User: The target is a TusA family sulfurtransferase from Alphaproteobacteria: MQLDVSGHKCPIPVLRLRRIMEKMKPGHYVELKATDMMTLIDIPNFCRETGQKLVHTTETDKYIIFVIEKC

The starting binder is a nanobody: QVQLVETGGGLVQAGGSLRLSCVASGGISRFALMGWFRQAPGKERDFVAGIRIRRGSTYYQDSVKGRFTISRDNAKNTVYLQMNSLKPEDTAVYYCKAENLRTYLPRDEQEVWGRGTLVTVSS

Where do they meet?

Model: The site spans the target's helical residues from Met37 to Arg48, strand residues from Lys53 to Glu59, and loop residues Gln52, Thr60 and Asp61. Numbering runs sequentially along each chain, not by an antibody scheme. All structures here are computed, so every binding effect is a prediction, not a measurement. Edits are always to the binder, and each mutant is compared with the parent sequence, the best design so far.

User: Is Arg55→Lys/Tyr59→Asn/Tyr104→Val a predicted upgrade over the parent sequence?

Model: No, a large predicted downgrade, with no reliable pose. In the parent, CDR2's Arg55 salt-bridges target Asp61 and its Tyr59 rests on target Met37 and Leu40, while CDR3's Tyr104 covers target Lys53 and Val55. Three contact points change together, so none can be singled out.

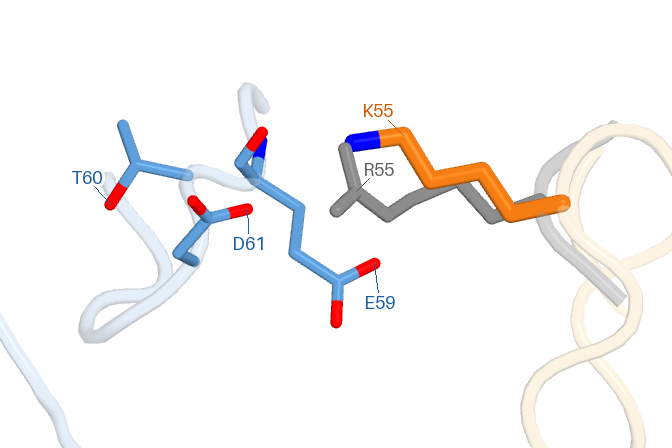
Arg55→Lys on the parent's pose near target Glu59, Thr60 and Asp61, with the old side chain gray, the new orange and target residues blue. Throughout, dashed lines are the polar contacts of just the one model drawn; a bond that most other predictions lack is treated as absent in the text.

User: Good or bad for predicted binding: Ser57→His/Leu101→Ile/Arg102→Lys?

Model: Very bad, and the model cannot place this mutant confidently. Ser57 in CDR2 and Arg102 in CDR3 only graze the target, whereas CDR3's Leu101 lies against target Pro44 and Thr57. Isoleucine's branching near the backbone might fit poorly there, but that edit isn't isolated.

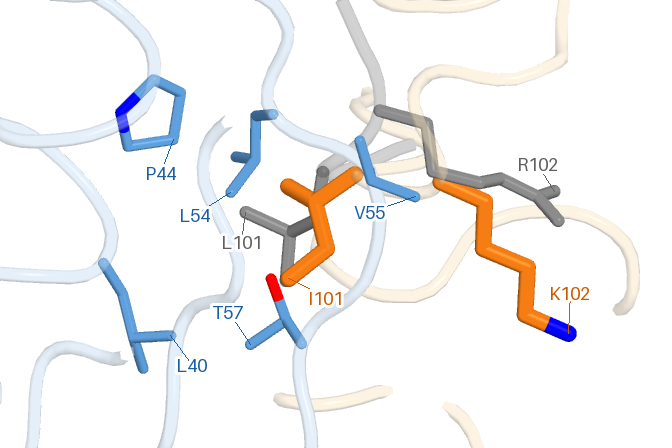
Leu101→Ile/Arg102→Lys on the parent's pose, near target Pro44, Leu54, Val55 and Thr57.

User: Suppose someone swaps in Ala32→Pro. Would that be a predicted upgrade?

Model: Yes, an upgrade, and it becomes the parent sequence. Neither side chain at this CDR1 position touches the target steadily, and binder Leu101 loses target Pro44, so contacts don't explain the gain. Proline restricts the backbone and may steady the loop.

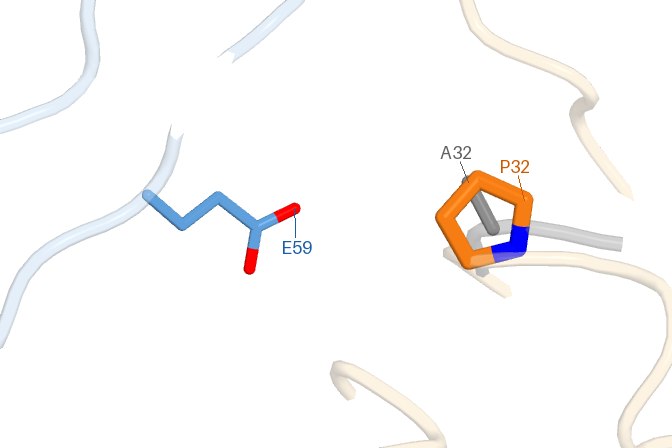
Ala32→Pro beside target Glu59.

User: Does the Glu99→Asp mutant represent an improvement in predicted binding?

Model: No, a regression. The shorter CDR3 acid keeps the salt bridge to target Arg48 but no longer reaches target Pro44. Binder Gln110 gains a hydrogen bond to that arginine, while binder Leu101 leaves target Leu40. In this parent, the lost packing may outweigh the new bond.

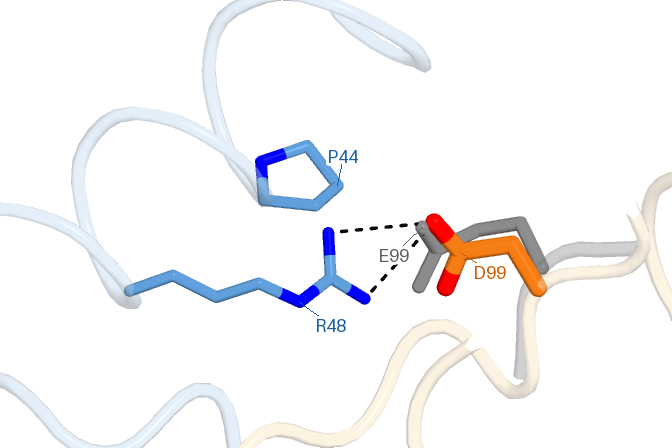
Glu99→Asp with target Pro44 and Arg48.

User: Is the Leu101→Phe/Arg102→Ala/Gln110→Ala mutant expected to outperform the parent sequence?

Model: No, it underperforms badly, and its placement is uncertain. In the parent's CDR3, Leu101 contacts target Leu40 and Thr57, and Gln110 leans on target Arg48. Adding a ring at the first and trimming the second could each disturb the fit.

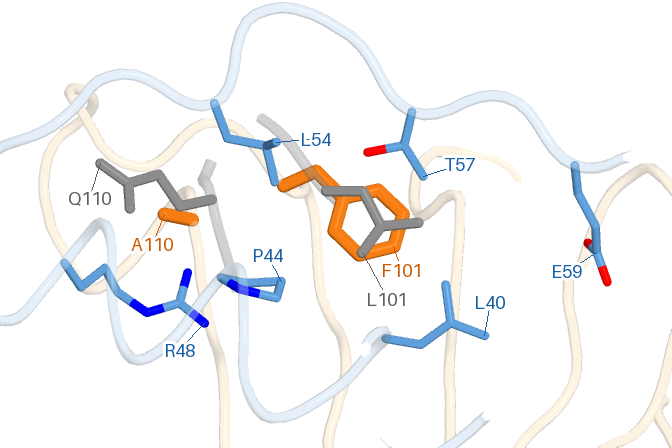
Leu101→Phe/Gln110→Ala near target Leu40, Arg48 and Thr57.

User: Is Arg52→Thr/Leu101→Val/Thr103→Asp a predicted upgrade?

Model: No, a steep downgrade without a dependable pose. The mutant removes CDR2's Arg52, which salt-bridges target Glu59, and shortens Leu101. It also puts a charge at CDR3's Thr103, which nestles against target Cys47, Arg48 and Leu54 and hydrogen-bonds to the backbone of target Gln52 and Leu54. Any of these could be responsible.

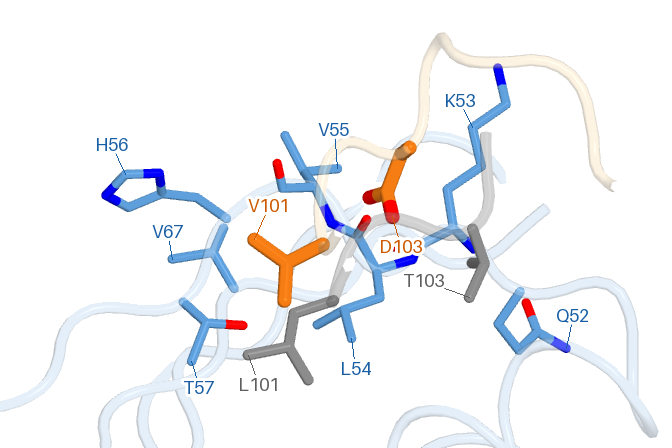
Thr103→Asp/Leu101→Val on the parent's pose, near target Gln52, Leu54 and Thr57.

User: Good or bad for predicted binding: Arg55→Tyr/Glu99→Asp/Tyr104→Asp?

Model: Good, and all three edits carry forward. Tyr55 gives up the salt bridge to target Asp61 but lies along target Glu59, Thr60 and Asp61, hydrogen-bonding to Glu59's backbone. Asp99 still pairs with target Arg48, and Asp104 keeps target Lys53 and Val55. Binder Leu101 gains a backbone hydrogen bond to target Thr57, and binder Gln110 trades packing on target Arg48 for a hydrogen bond. No single edit earns the credit, though Asp99, unfavorable alone, is tolerated in this company.

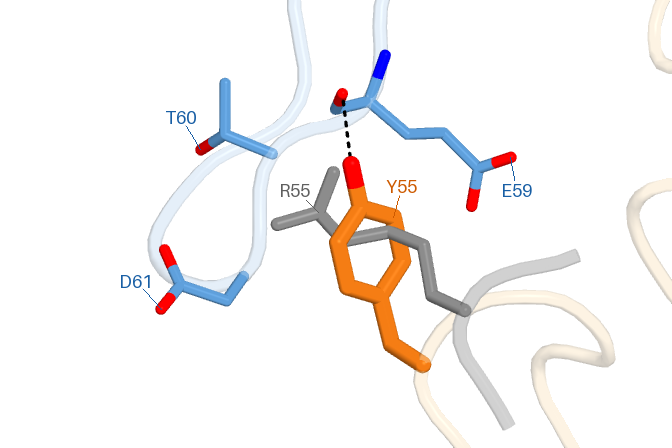
Arg55→Tyr with target Glu59, Thr60 and Asp61.

User: Suppose someone swaps in Arg107→Tyr. Would predicted binding get an upgrade?

Model: No, a downgrade. CDR3's Arg107 rests against target Arg48 despite their matching charges. Tyrosine removes that potential repulsion but makes no lasting contact, so the charge clash may cost less than it appears to.

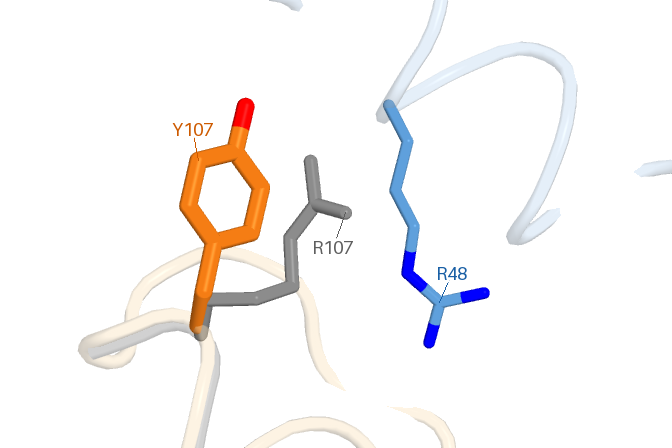
Arg107→Tyr beside target Arg48.

User: Does Tyr55→Arg/Leu101→Phe/Arg102→Ala represent a predicted improvement?

Model: No, a major regression, with no convincing pose. It removes the binder's ring from target Glu59 through Asp61 and enlarges the side chain facing target Leu40 and Thr57. Phe101 and Ala102 also appeared together in an earlier poor mutant, which casts suspicion on them without separating them.

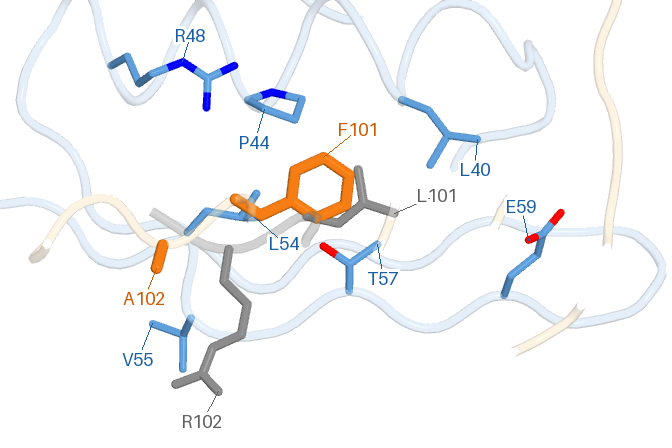
Leu101→Phe/Arg102→Ala near target Leu40, Leu54, Val55 and Thr57.

User: Is Tyr59→Leu/Asp99→Tyr/Arg102→Tyr expected to outperform the parent sequence?

Model: No, it falls far short, and the model finds no secure placement. The parent's Tyr59 covers target Met37, Leu40 and Ile41, while its Arg102 only brushes the surface. Replacing Asp99 removes a salt bridge to target Arg48, a plausible cause that this combination cannot confirm.

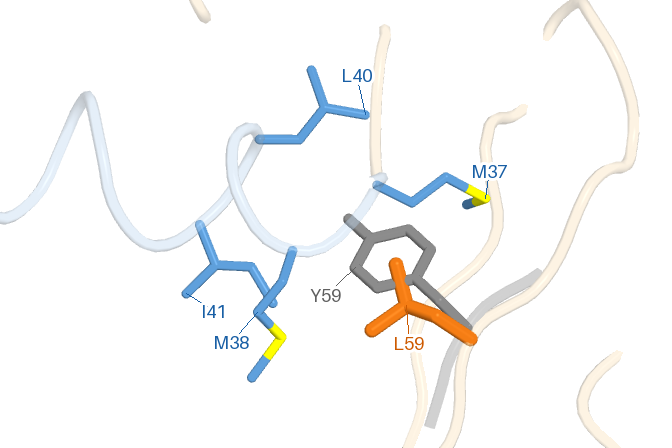
Tyr59→Leu with target Met37, Met38, Leu40 and Ile41.

User: Is Lys97→Leu/Thr103→Phe/Asp104→Tyr a predicted upgrade?

Model: No, a large downgrade, again lacking a trustworthy pose. Leu97 removes a CDR3 positive charge near target Arg48, and Tyr104 restores the starting residue. Phe103 replaces a small, hydrogen-bonding residue with a ring that might crowd target Cys47 and Leu54, though its own effect is unknown.

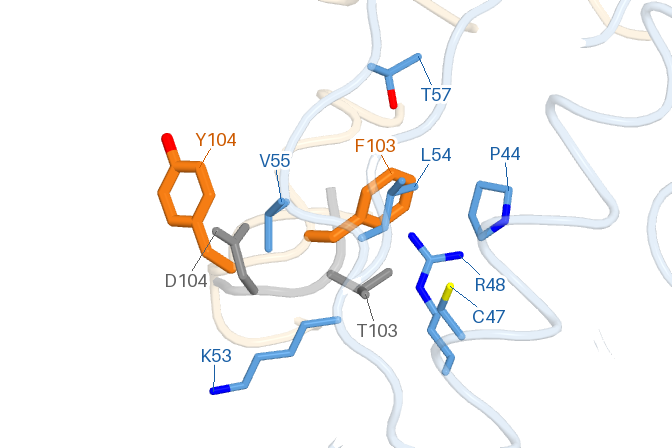
Thr103→Phe/Asp104→Tyr on the parent's pose, near target Cys47, Lys53, Leu54 and Val55.

User: Good or bad for predicted binding: Arg107→Trp?

Model: Very bad. Tryptophan keeps the contact with target Arg48 and removes the like charge, so the contacts don't account for the drop. With tyrosine also unfavorable, the binder's arginine may help in another way, perhaps by shaping CDR3.

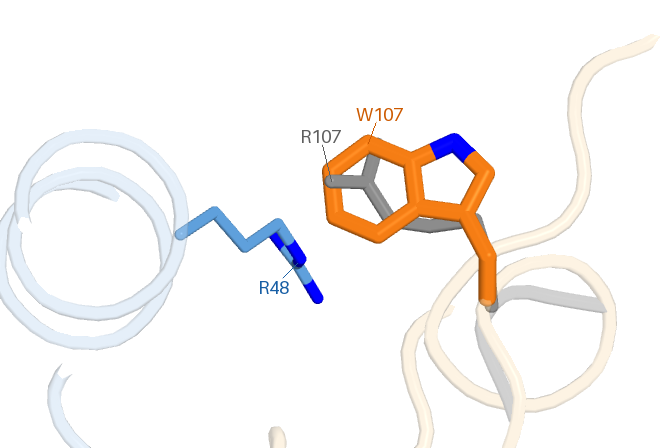
Arg107→Trp beside target Arg48.

User: Suppose someone swaps in Tyr59→Leu alone. Would that be a predicted upgrade?

Model: Yes, an upgrade, and it joins the parent sequence. Leucine keeps target Met37 and Ile41 and exchanges target Leu40 for Met38. A compact nonpolar side chain may suit this greasy helical patch better than a hydroxyl-bearing ring. The earlier triple mutant containing Leu59 therefore probably suffers from its other edits.

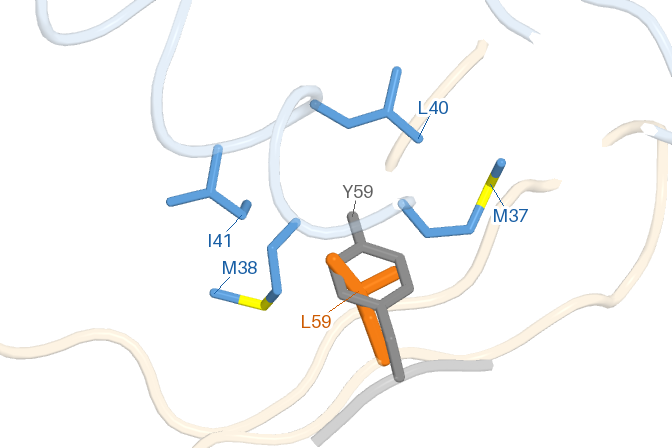
Tyr59→Leu against target Met37, Met38, Leu40 and Ile41.

User: Does Pro32→Asp represent an improvement in predicted binding?

Model: No, a severe regression. Proline just skims target Glu59, and aspartate brings a like charge close to it. Despite new contacts with target Val55 and Asp61, the binder loses Leu33's packing on target Leu40, Asp99's salt bridge and Leu101's backbone hydrogen bond. Repulsion or a looser CDR1 may shift the interface.

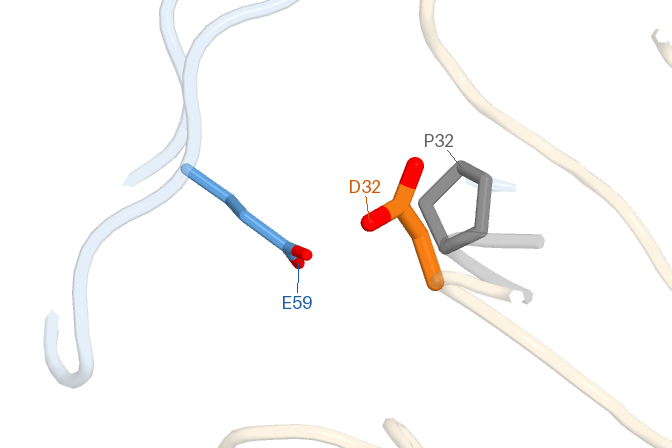
Pro32→Asp beside target Glu59.

User: Is the Tyr55→Ser mutant expected to outperform the parent sequence?

Model: No, it underperforms. Serine loses the ring's contacts with target Glu59 through Asp61, including the backbone hydrogen bond, probably because it is too short. Binder Arg52 gains packing on target Glu59, but binder Leu59 slips off target Ile41.

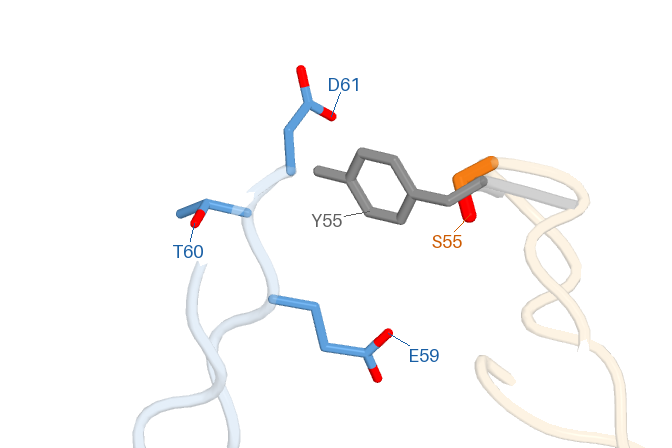
Tyr55→Ser near target Glu59, Thr60 and Asp61.

User: Is Tyr55→Thr a predicted upgrade?

Model: No, a downgrade. Threonine likewise makes no steady contact. The binder also loses Arg52's hydrogen bond to the target Thr60 backbone, plus packing on target Leu40 and Ile41. Arginine and tyrosine both reach the target from here, suggesting that length matters more than simply having a hydroxyl.

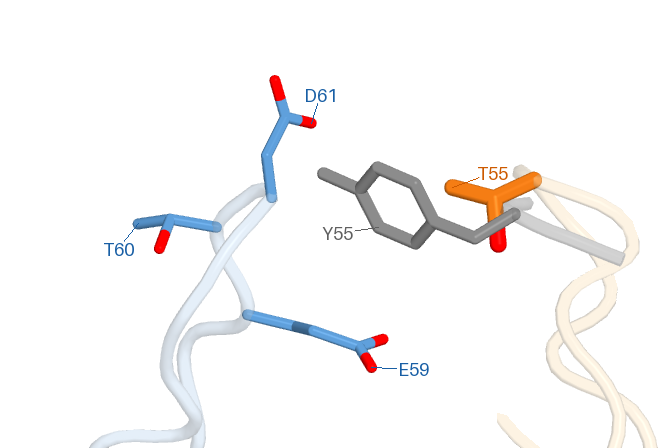
Tyr55→Thr near target Glu59, Thr60 and Asp61.

User: Good or bad for predicted binding: Asp104→Met?

Model: Very bad. Both side chains touch target Lys53 and Val55, so contacts leave this unexplained. Aspartate's negative charge may complement the lysine, although no salt bridge is modelled and earlier parents manage with tyrosine.

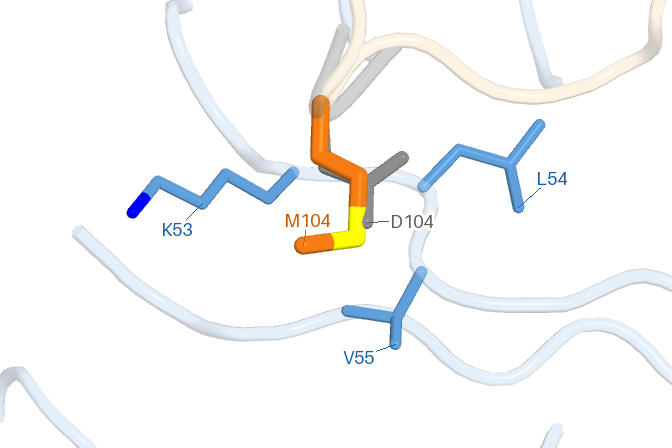
Asp104→Met with target Lys53, Leu54 and Val55.

User: Suppose someone swaps in Leu101→Phe alone. Would that be a predicted upgrade?

Model: No, a large downgrade. Phenylalanine still meets target Leu40 and Thr57, but the backbone hydrogen bond to Thr57 disappears. The bulkier ring may push CDR3 away from the strand, which could also help explain both triple mutants containing it.

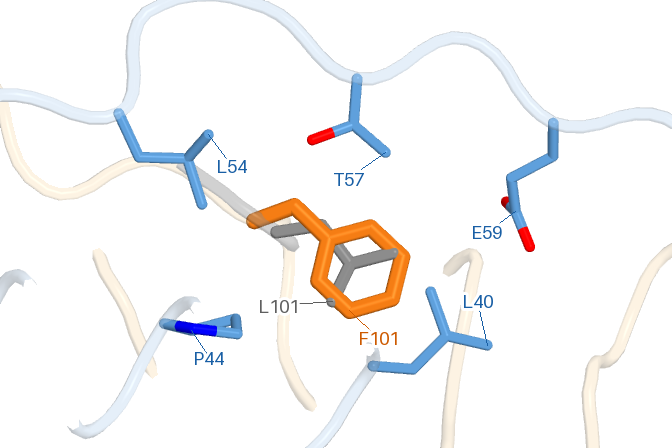
Leu101→Phe with target Leu40, Pro44 and Thr57.

User: Does Lys97→Arg represent an improvement in predicted binding?

Model: No, predicted binding is about the same, so lysine stays. Either residue leaves a positive charge near target Arg48, and arginine adds no contact.

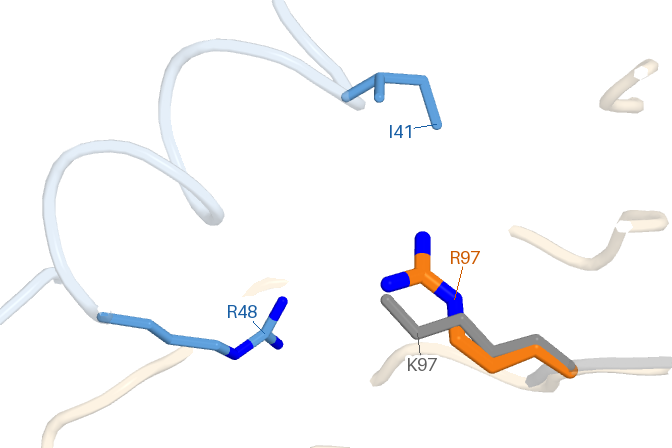
Lys97→Arg near target Ile41 and Arg48.

User: Which design comes out best overall?

Model: The one carrying Ala32→Pro/Arg55→Tyr/Tyr59→Leu/Glu99→Asp/Tyr104→Asp. It is predicted to bind far better than the start, with a confidently modelled interface.

Its sequence is: QVQLVETGGGLVQAGGSLRLSCVASGGISRFPLMGWFRQAPGKERDFVAGIRIRYGSTLYQDSVKGRFTISRDNAKNTVYLQMNSLKPEDTAVYYCKADNLRTDLPRDEQEVWGRGTLVTVSS

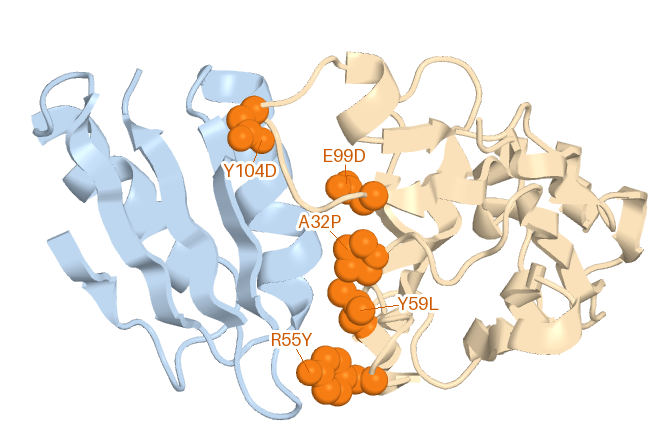
The whole final complex, target pale blue and binder pale orange, with side chains that differ from the start as orange spheres.

User: What does this target want from a binder?

Model: The predictions favor nonpolar cover for target Met37, Met38, Leu40 and Ile41, supplied by binder Leu33, framework Phe47, Leu59 and Leu101. Target Arg48 takes acidic partners, binder Asp99 and Glu111, plus a hydrogen bond from Gln110. Along the target's strand, binder Leu101 and Thr103 make backbone hydrogen bonds, and Asp104 sits beside target Lys53 and Val55. Around target Glu59 through Asp61, binder Arg52 supplies a salt bridge and Tyr55 a long, flat side chain. Proline is favored at binder position 32.

In the binder, the predictions argue against aspartate at 32, short side chains at 55, phenylalanine at 101, methionine at 104, and tyrosine or tryptophan replacing Arg107. Binder Arg52 and Thr103 change only in combinations, so the case for keeping them rests mainly on their modelled contacts.